# A helical minibinder against a STAS/SEC14 domain

An arginine projected from a helix of the target, a STAS/SEC14 domain-containing protein from Sphingomonadaceae, placing a positive charge among leucines and glutamines. All structures and outcomes described here were computed, and none was measured.

Target: MISITSDKSRSLLIAQMSGFFEPTDVQRFSDEKDAAVAAMGLGSGEYYMLVNTEGCVIQSQEVVATFMRVILQSPFRSRRLAVVRNDNLTRLQTRRILSVRDEAEMFASMTEAEQWLFDAPVERRVALG

Starting binder: MDISALFAEEDYAMAENPDEIEEKIREVRDFIRVLIAHLENMGDDDNPKYRSNAEEELEVEQKLLVRLLAKKAEQERRQ

Folding the sequences together gives this model.
Amino acid sequence: MISITSDKSRSLLIAQMSGFFEPTDVQRFSDEKDAAVAAMGLGSGEYYMLVNTEGCVIQSQEVVATFMRVILQSPFRSRRLAVVRNDNLTRLQTRRILSVRDEAEMFASMTEAEQWLFDAPVERRVALG
Amino acid sequence: MDISALFAEEDYAMAENPDEIEEKIREVRDFIRVLIAHLENMGDDDNPKYRSNAEEELEVEQKLLVRLLAKKAEQERRQ
């Protein structure tokens, strides 16, 4: 099961993921995510993505590769991608998937993920310049 | 894009210095133990996809471990 909700006030998409996937489920999720970005009136780099994978199990290697492909090929890349990890069996699968882009991190909780997504280190960087 | 080529690129981006290689080896070994324990605890009435996916991942991790050990041995010969 993959579902997407949006929080337009924070320019945020939240995906909940659980169970087994087929490659077609992953492609459908990618298409729905791209449509949701467009429906918010946002473009690449203008939204945040939060994915909760706590309900996931180990996926086939084909599904892992499909996730990597859709991340690489999507016309809309989030400003940041935060993934809430399952503690045990999927951690290294998730790490491999996320390795295909920058600004993607894995967290133990929704709270930590949200804090990182909206952390504002820009003030410190501006003060240095 | 060829899926096999994508996996090869991921493996090539592995840790480069000796401390990072050692840490990655420990992570992969620990994960292999977790996968083996998981497979040993599966019952006959578990979904067959759980078993096959875990077996596929175990093979990936075992191959990665072999490559990491080879990389460590090569770096030790050069250092």
């Amino acid at each position: 099961m993959i579902s997407i909700t949006s929080d337009k006030s924070r320019s945020l998409l939240i995906a909940q993921m659980s169970g087994f996937f087929e490659p077609t489920d992953v492609q459908r999720f990618s298409d729905e995510k791209d449509a949701a970005v467009a429906a918010m009136g946002l473009g690449s780099g203008e939204y945040y993505m939060l994915v909760n994978t706590e309900g996931c199990v180990i996926q086939s290697q084909e599904v892992v590769a499909t996730f990597m492909r859709v991340i690489l090929q999507s016309p809309f890349r989030s400003r940041r991608l935060a993934v809430v990890r399952n503690d045990n069996l999927t951690r290294l699968q998730t790490r491999r998937i996320l390795s295909v882009r920058d600004e993607a991190e894995m967290f133990a909780s929704m709270t930590e993920a949200e804090q990182w997504l909206f952390d504002a280190p820009v003030e410190r960087r501006v003060a240095l310049g | 894009m060829d899926i096999s080529a994508l996996f090869a690129e991921e493996d090539y981006a592995m840790a480069e210095n000796p401390d990072e290689i050692e840490e990655k080896i420990r992570e992969v070994r620990d994960f292999i133990r977790v996968l083996i324990a998981h497979l040993e605890n599966m019952g006959d009435d578990d979904n067959p996809k759980y078993r096959s996916n875990a077996e596929e991942e175990l093979e990936v991790e075992q191959k990665l471990l072999v490559r990491l050990l080879a990389k460590k041995a090569e770096q030790e010969r050069r250092q």

That arginine, Arg96, formed salt bridges with Glu57 and Glu61 in the binder's third helix, which also lay along the target's Phe20 and Ile58 to Gln61. The binder's second helix covered target Leu89 and Leu92, and its first touched Ala65 and Met68. Each trial mutated the binder and was judged against the incumbent, the best design so far.

## Trial 1

Mutating asparagine 47 to glutamine left predicted affinity about the same. Asn47, in a binder loop, had rested against the target's Phe20, whereas the longer glutamine found no steady partner. That contact appeared dispensable, and the incumbent stayed.

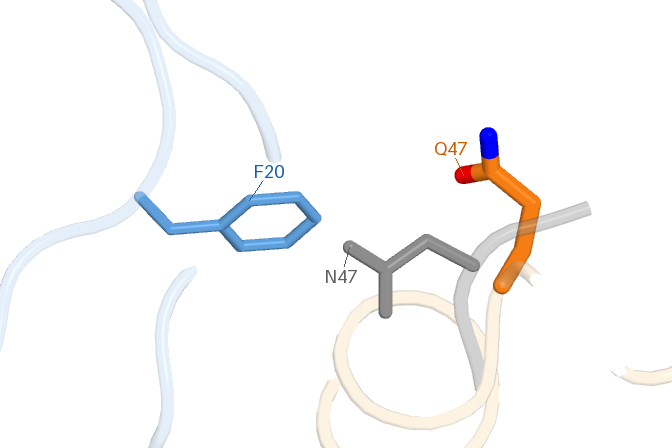
Asparagine 47 to glutamine near target Phe20, with the old side chain gray, the new one orange and target residues blue. Here and below, any dashes link polar atoms that lie close in one sampled model; only those that persist from model to model count as bonds in the text.

## Trial 2

Lysine 49 to tyrosine and asparagine 53 to serine, both in the third helix, made no appreciable difference to predicted binding and were not kept. Tyr49 lost the salt bridge to target Glu22 and only grazed Phe20. Ser53 gave up the hydrogen bond to the target's Ile58 backbone but lay against Phe20 and Ser60. New hydrophobic contacts from binder Phe7 and Val34 may have offset these losses.

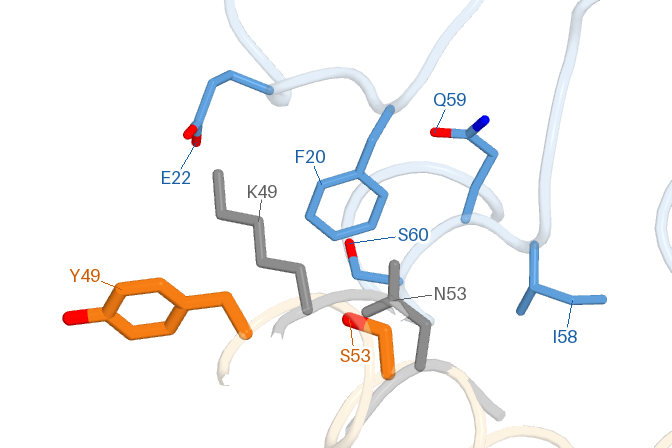
Lysine 49 to tyrosine and asparagine 53 to serine, with target Phe20, Glu22 and Ile58 to Ser60.

## Trial 3

With asparagine 53 to arginine and glutamate 57 to tryptophan, predicted affinity was far lower. The original residues had hydrogen-bonded to the target, Asn53 to the Ile58 backbone and Glu57 to Gln61 and Gln93. The mutant could not be placed reliably. Crowding by the larger side chains was plausible, though neither could be singled out.

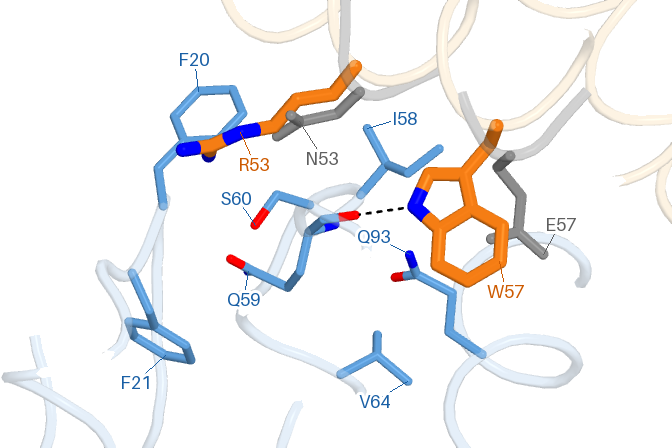
Asparagine 53 to arginine and glutamate 57 to tryptophan, with target Phe20, Ile58 to Ser60 and Gln93.

## Trial 4

Glutamate 56 to phenylalanine was predicted to weaken binding severely. From the third helix, Glu56 had hydrogen-bonded to the backbone of target Gln61, which a phenyl ring cannot do. No trustworthy binding arrangement emerged, suggesting that this bond helped to position the helix.

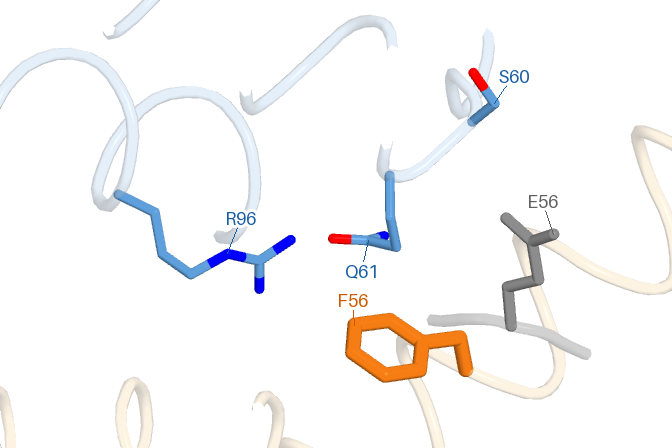
Glutamate 56 to phenylalanine, with target Ser60, Gln61 and Arg96.

## Trial 5

Methionine 1 to arginine, together with glutamate 57 to tyrosine, was expected to hurt binding. Both residues at the binder's N-terminus merely brushed the target. Tyr57 lay against target Gln61 and Gln93 without the glutamate's hydrogen bonds or its salt bridge to Arg96, which made it the likelier culprit, though it was not tested alone.

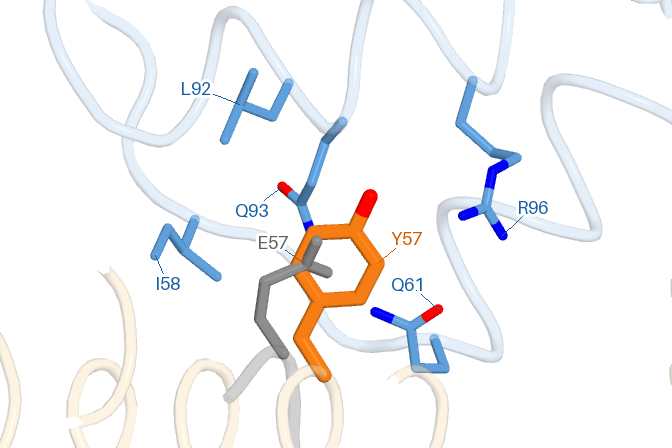
Glutamate 57 to tyrosine, with target Gln61, Gln93 and Arg96.

## Trial 6

Predicted affinity hardly moved with histidine 38 to phenylalanine and lysine 49 to glutamine, so the incumbent stood. In the second helix, Phe38 covered target Leu89 as the histidine had. Gln49 stayed against the target's Phe20 but lost the salt bridge to Glu22, again suggesting that this ion pair contributed little.

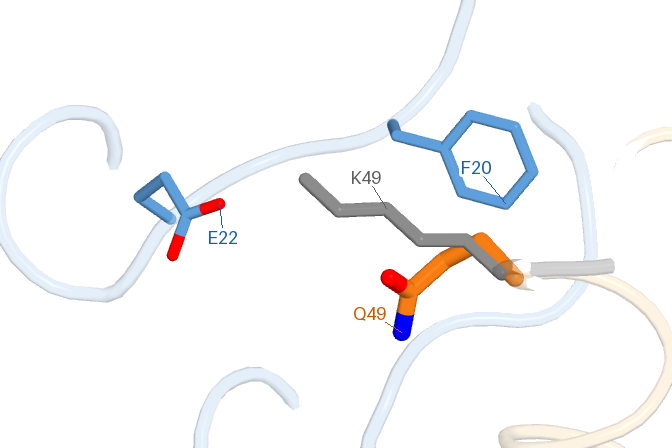
Lysine 49 to glutamine, with target Phe20 and Glu22.

## Trial 7

Tyrosine 50 to isoleucine was predicted to strengthen binding, and this design became the incumbent. Both side chains reached from the third helix to the target's Phe20 and Val57. Elsewhere, binder Phe7 picked up target Leu72, and binder Glu57 picked up Ile58. The compact aliphatic residue may have let the helix settle more closely, but its own partners, being unchanged, did not explain the gain.

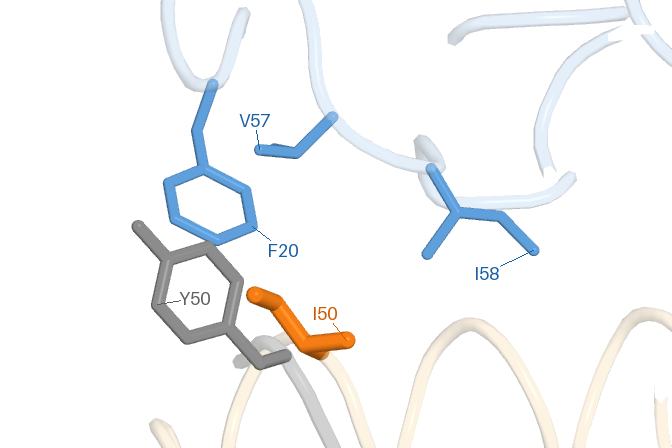
Tyrosine 50 to isoleucine, with target Phe20, Val57 and Ile58.

## Trial 8

Predicted affinity was higher with valine 28 to threonine and glutamate 57 to alanine, and both were carried forward. Val28, in the second helix, had made no lasting contact, whereas threonine added a hydroxyl and hydrogen-bonded to target Arg96. Ala57 surrendered the glutamate's hydrogen bonds and salt bridge. The binder shifted, bringing its Glu27 to the target's Arg95 and Arg96 and its Ile3 to Gln61. New partners for Arg96 may have outweighed the losses, but the credit could not be divided between the mutations.

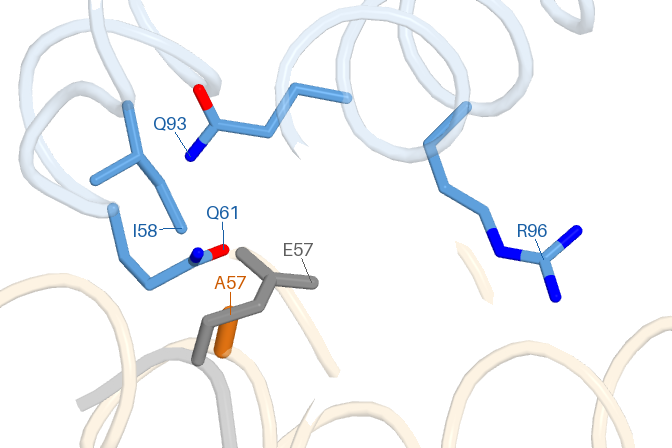
Glutamate 57 to alanine, with target Ile58, Gln61, Gln93 and Arg96.

## Trial 9

Glutamate 10 to leucine was essentially neutral for predicted binding and was not adopted. Neither side chain at this first-helix position engaged the target consistently, so the added hydrophobic surface had no partner.

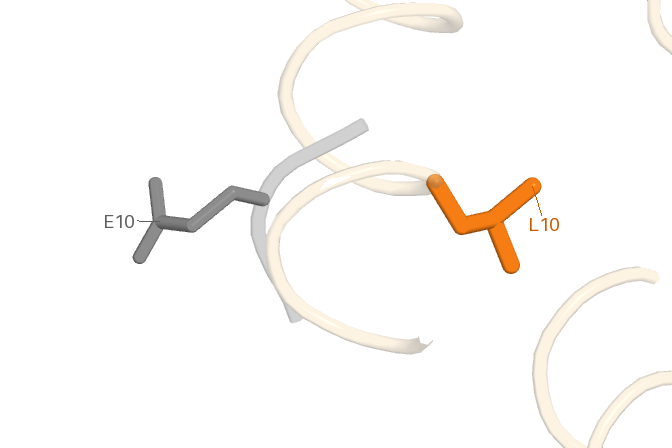
Glutamate 10 to leucine, with the old binder superposed on the new pose and no target residue near enough to draw.

## Trial 10

Methionine 1 to serine and phenylalanine 31 to aspartate left predicted affinity near that of the incumbent, which remained. Position 1 was off the interface. Phe31, in the second helix, had lain across target Leu92, Arg95 and Arg96, while Asp31 kept Leu92 and formed a salt bridge with Arg95. That pairing may have compensated for the ring and for the salt bridges lost by binder Glu27 and Asp30.

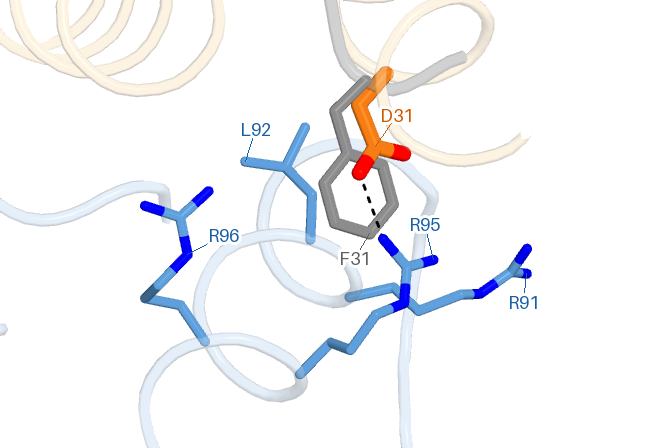
Phenylalanine 31 to aspartate, with target Arg91, Leu92, Arg95 and Arg96.

## Trial 11

Isoleucine 3 to leucine, combined with leucine 35 to lysine, was expected to hurt binding badly. Ile3 had contacted target Gln61 and Ala65, and Leu35 had met target Leu92. The mutant's position on the target was too uncertain to interpret. A charge introduced against a leucine seemed the more disruptive change, but the two were not separated.

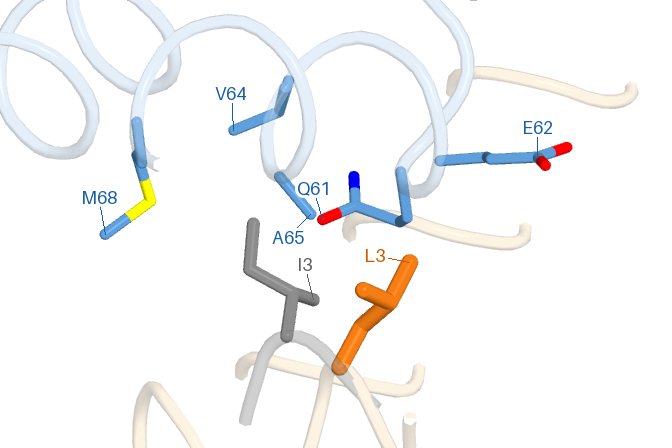
Isoleucine 3 to leucine, with target Gln61, Ala65 and Met68.

## Trial 12

Isoleucine 3 to valine and phenylalanine 31 to leucine lowered predicted affinity. The shorter Val3 retained target Ala65 but lost Gln61. Leu31 held only target Leu92, and binder Glu27 and Thr28 both lost their bonds to Arg96. Leucine offered the arginines neither an aromatic face nor a negative charge, which might explain why this pair fared worse than the one containing aspartate.

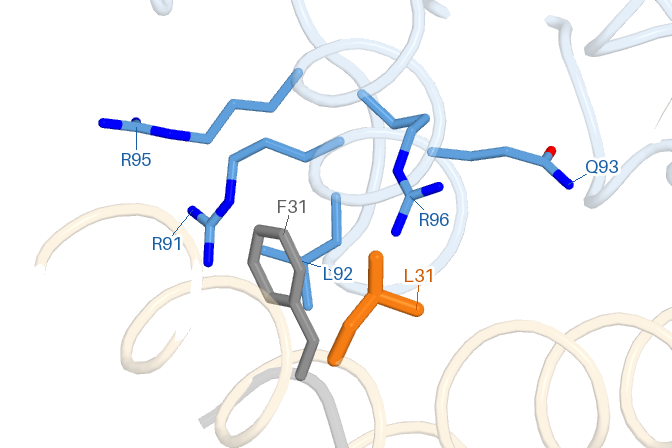
Phenylalanine 31 to leucine, with target Leu92, Arg95 and Arg96.

## Trial 13

Alanine 57 to glutamine raised predicted affinity, giving a new incumbent. Alanine had scarcely reached the target, whereas the glutamine hydrogen-bonded to its Gln61 and Gln93. Binder Phe31 also gained target Gln93, and binder Val34 settled on Leu89 and Leu92. An amide can both donate and accept hydrogen bonds, which probably suited a position facing the target's own glutamines.

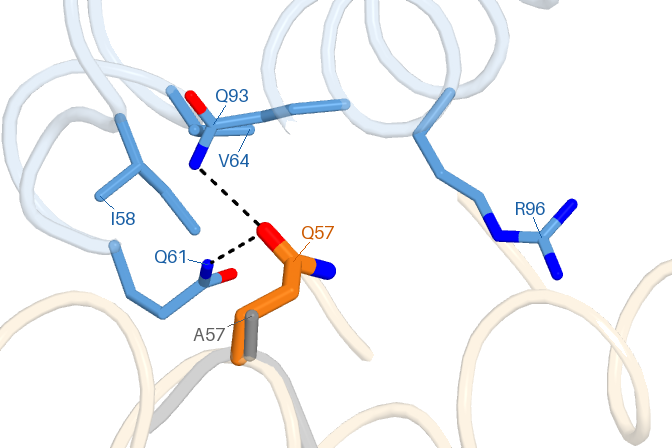
Alanine 57 to glutamine, with target Ile58, Gln61, Gln93 and Arg96.

## Trial 14

Glutamate 27 to arginine and glutamate 61 to glutamine were together predicted to weaken binding. The binder's Glu61 had formed a salt bridge with target Arg96, and its Glu27 had lightly touched the same residue. The mutant adopted a different pose, with Arg27 against the target's Pro23 and Glu62, and position 61 away from Arg96. Removing negative charge around that arginine probably undermined the original arrangement.

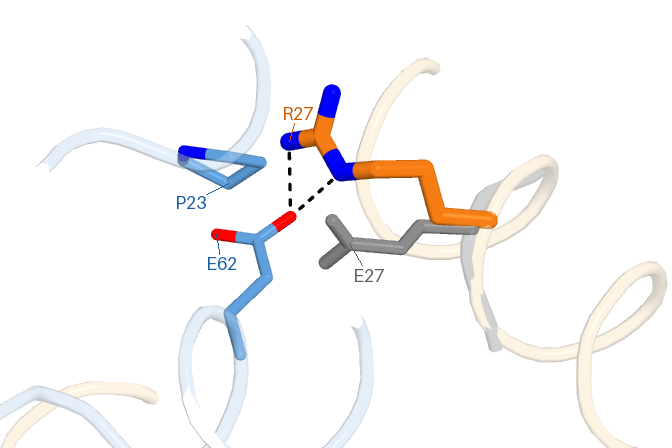
Glutamate 27 to arginine near target Pro23 and Glu62, with the old binder superposed on the new pose.

## Trial 15

Predicted affinity was lower after mutating glutamate 23 to tyrosine and glutamate 56 to histidine. Position 23, in the second helix, had no stable target contact either way. His56 only skimmed target Gln61 and lost the backbone hydrogen bond. Taken with the earlier phenylalanine, this suggested that a ring was a poor substitute for the carboxylate.

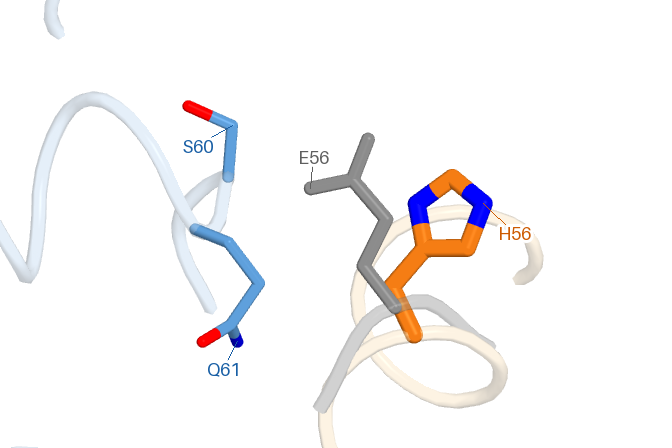
Glutamate 56 to histidine, with target Ser60 and Gln61.

## Trial 16

Phenylalanine 7 to isoleucine and phenylalanine 31 to leucine produced a steep fall in predicted affinity. Phe7 had no steady contact in the incumbent, while Ile7 reached target Met68 and Arg96. Leu31 again kept only target Leu92, losing Gln93 and Arg96, and the hydrogen bond from binder Thr28 disappeared. The repetition cast suspicion on Leu31, although it was never tested alone.

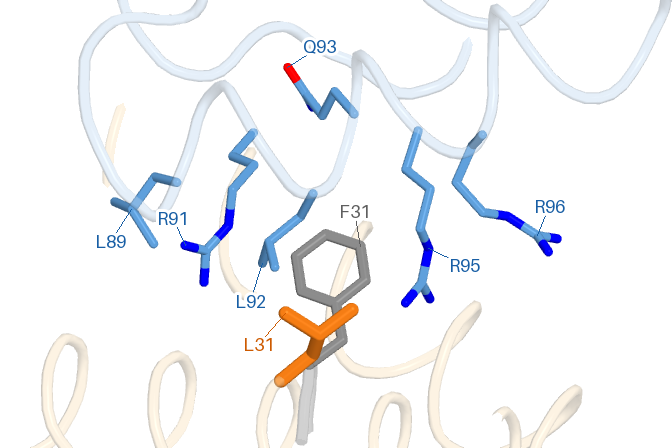
Phenylalanine 31 to leucine, with target Leu92, Gln93 and Arg96.

## Trial 17

Lysine 24 to leucine with glutamine 57 to glutamate was predicted to weaken binding greatly. Lys24, in the second helix, had no steady partner, and Leu24 made only glancing contact with target Arg95. Glu57 kept the hydrogen bonds to target Gln61 and Gln93 and restored the salt bridge to Arg96, yet binder Thr28 lost its bond to that arginine. Glu57 may have competed with the threonine, but the contacts did not readily explain so large a drop, and Leu24 could have contributed.

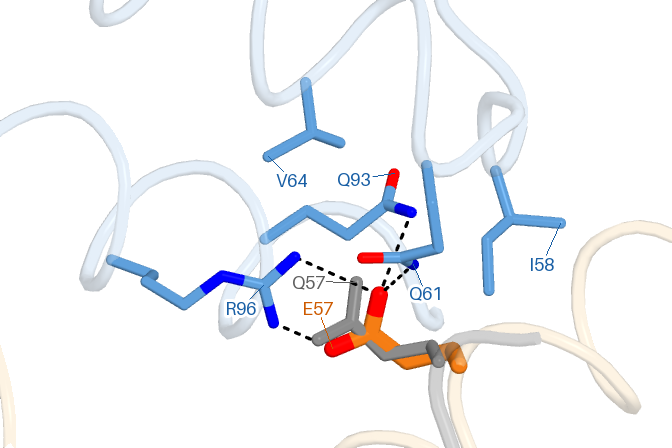
Glutamine 57 to glutamate, with target Ile58, Gln61, Gln93 and Arg96.

## The final design

The best design came from trial 13 and carried valine 28 to threonine, tyrosine 50 to isoleucine and glutamate 57 to glutamine. Its predicted affinity was far higher than that of the starting binder, and its interface was modelled with confidence.

Final binder: MDISALFAEEDYAMAENPDEIEEKIRETRDFIRVLIAHLENMGDDDNPKIRSNAEEQLEVEQKLLVRLLAKKAEQERRQ

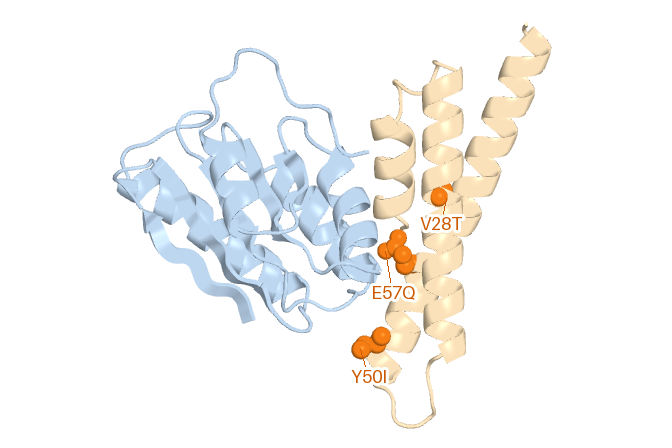
The final complex, with the target pale blue, the binder pale orange and the side chains that differ from the start as orange spheres.

## What this target wants

The predictions favored a polar centre, with the binder's Thr28 and Glu61 meeting target Arg96, and a neutral glutamine at binder position 57 bridging target Gln61 and Gln93. Beside it, they favored glutamate at binder position 56 for the backbone of target Gln61. Binder Asn53 bonded to the neighbouring loop backbone, though serine was tolerated in one pair.

On the flanks, the predictions preferred isoleucine to tyrosine at binder position 50, against target Phe20, and the binder's Phe31, Val34, Leu35 and His38 covered the patch formed by Leu89 and Leu92. Position 31 appeared to need a side chain that could also engage an arginine, whether aromatic or acidic. Binder positions 47 and 49 were forgiving.

The clearest thing to avoid was a ring at binder position 56. On the evidence of paired mutations, the predictions also disfavored bulky residues at 53 and 57, leucine at 31, lysine at 35, and stripping away the acidic residues around target Arg96. Even so, an extra salt bridge to that arginine did not guarantee higher predicted affinity.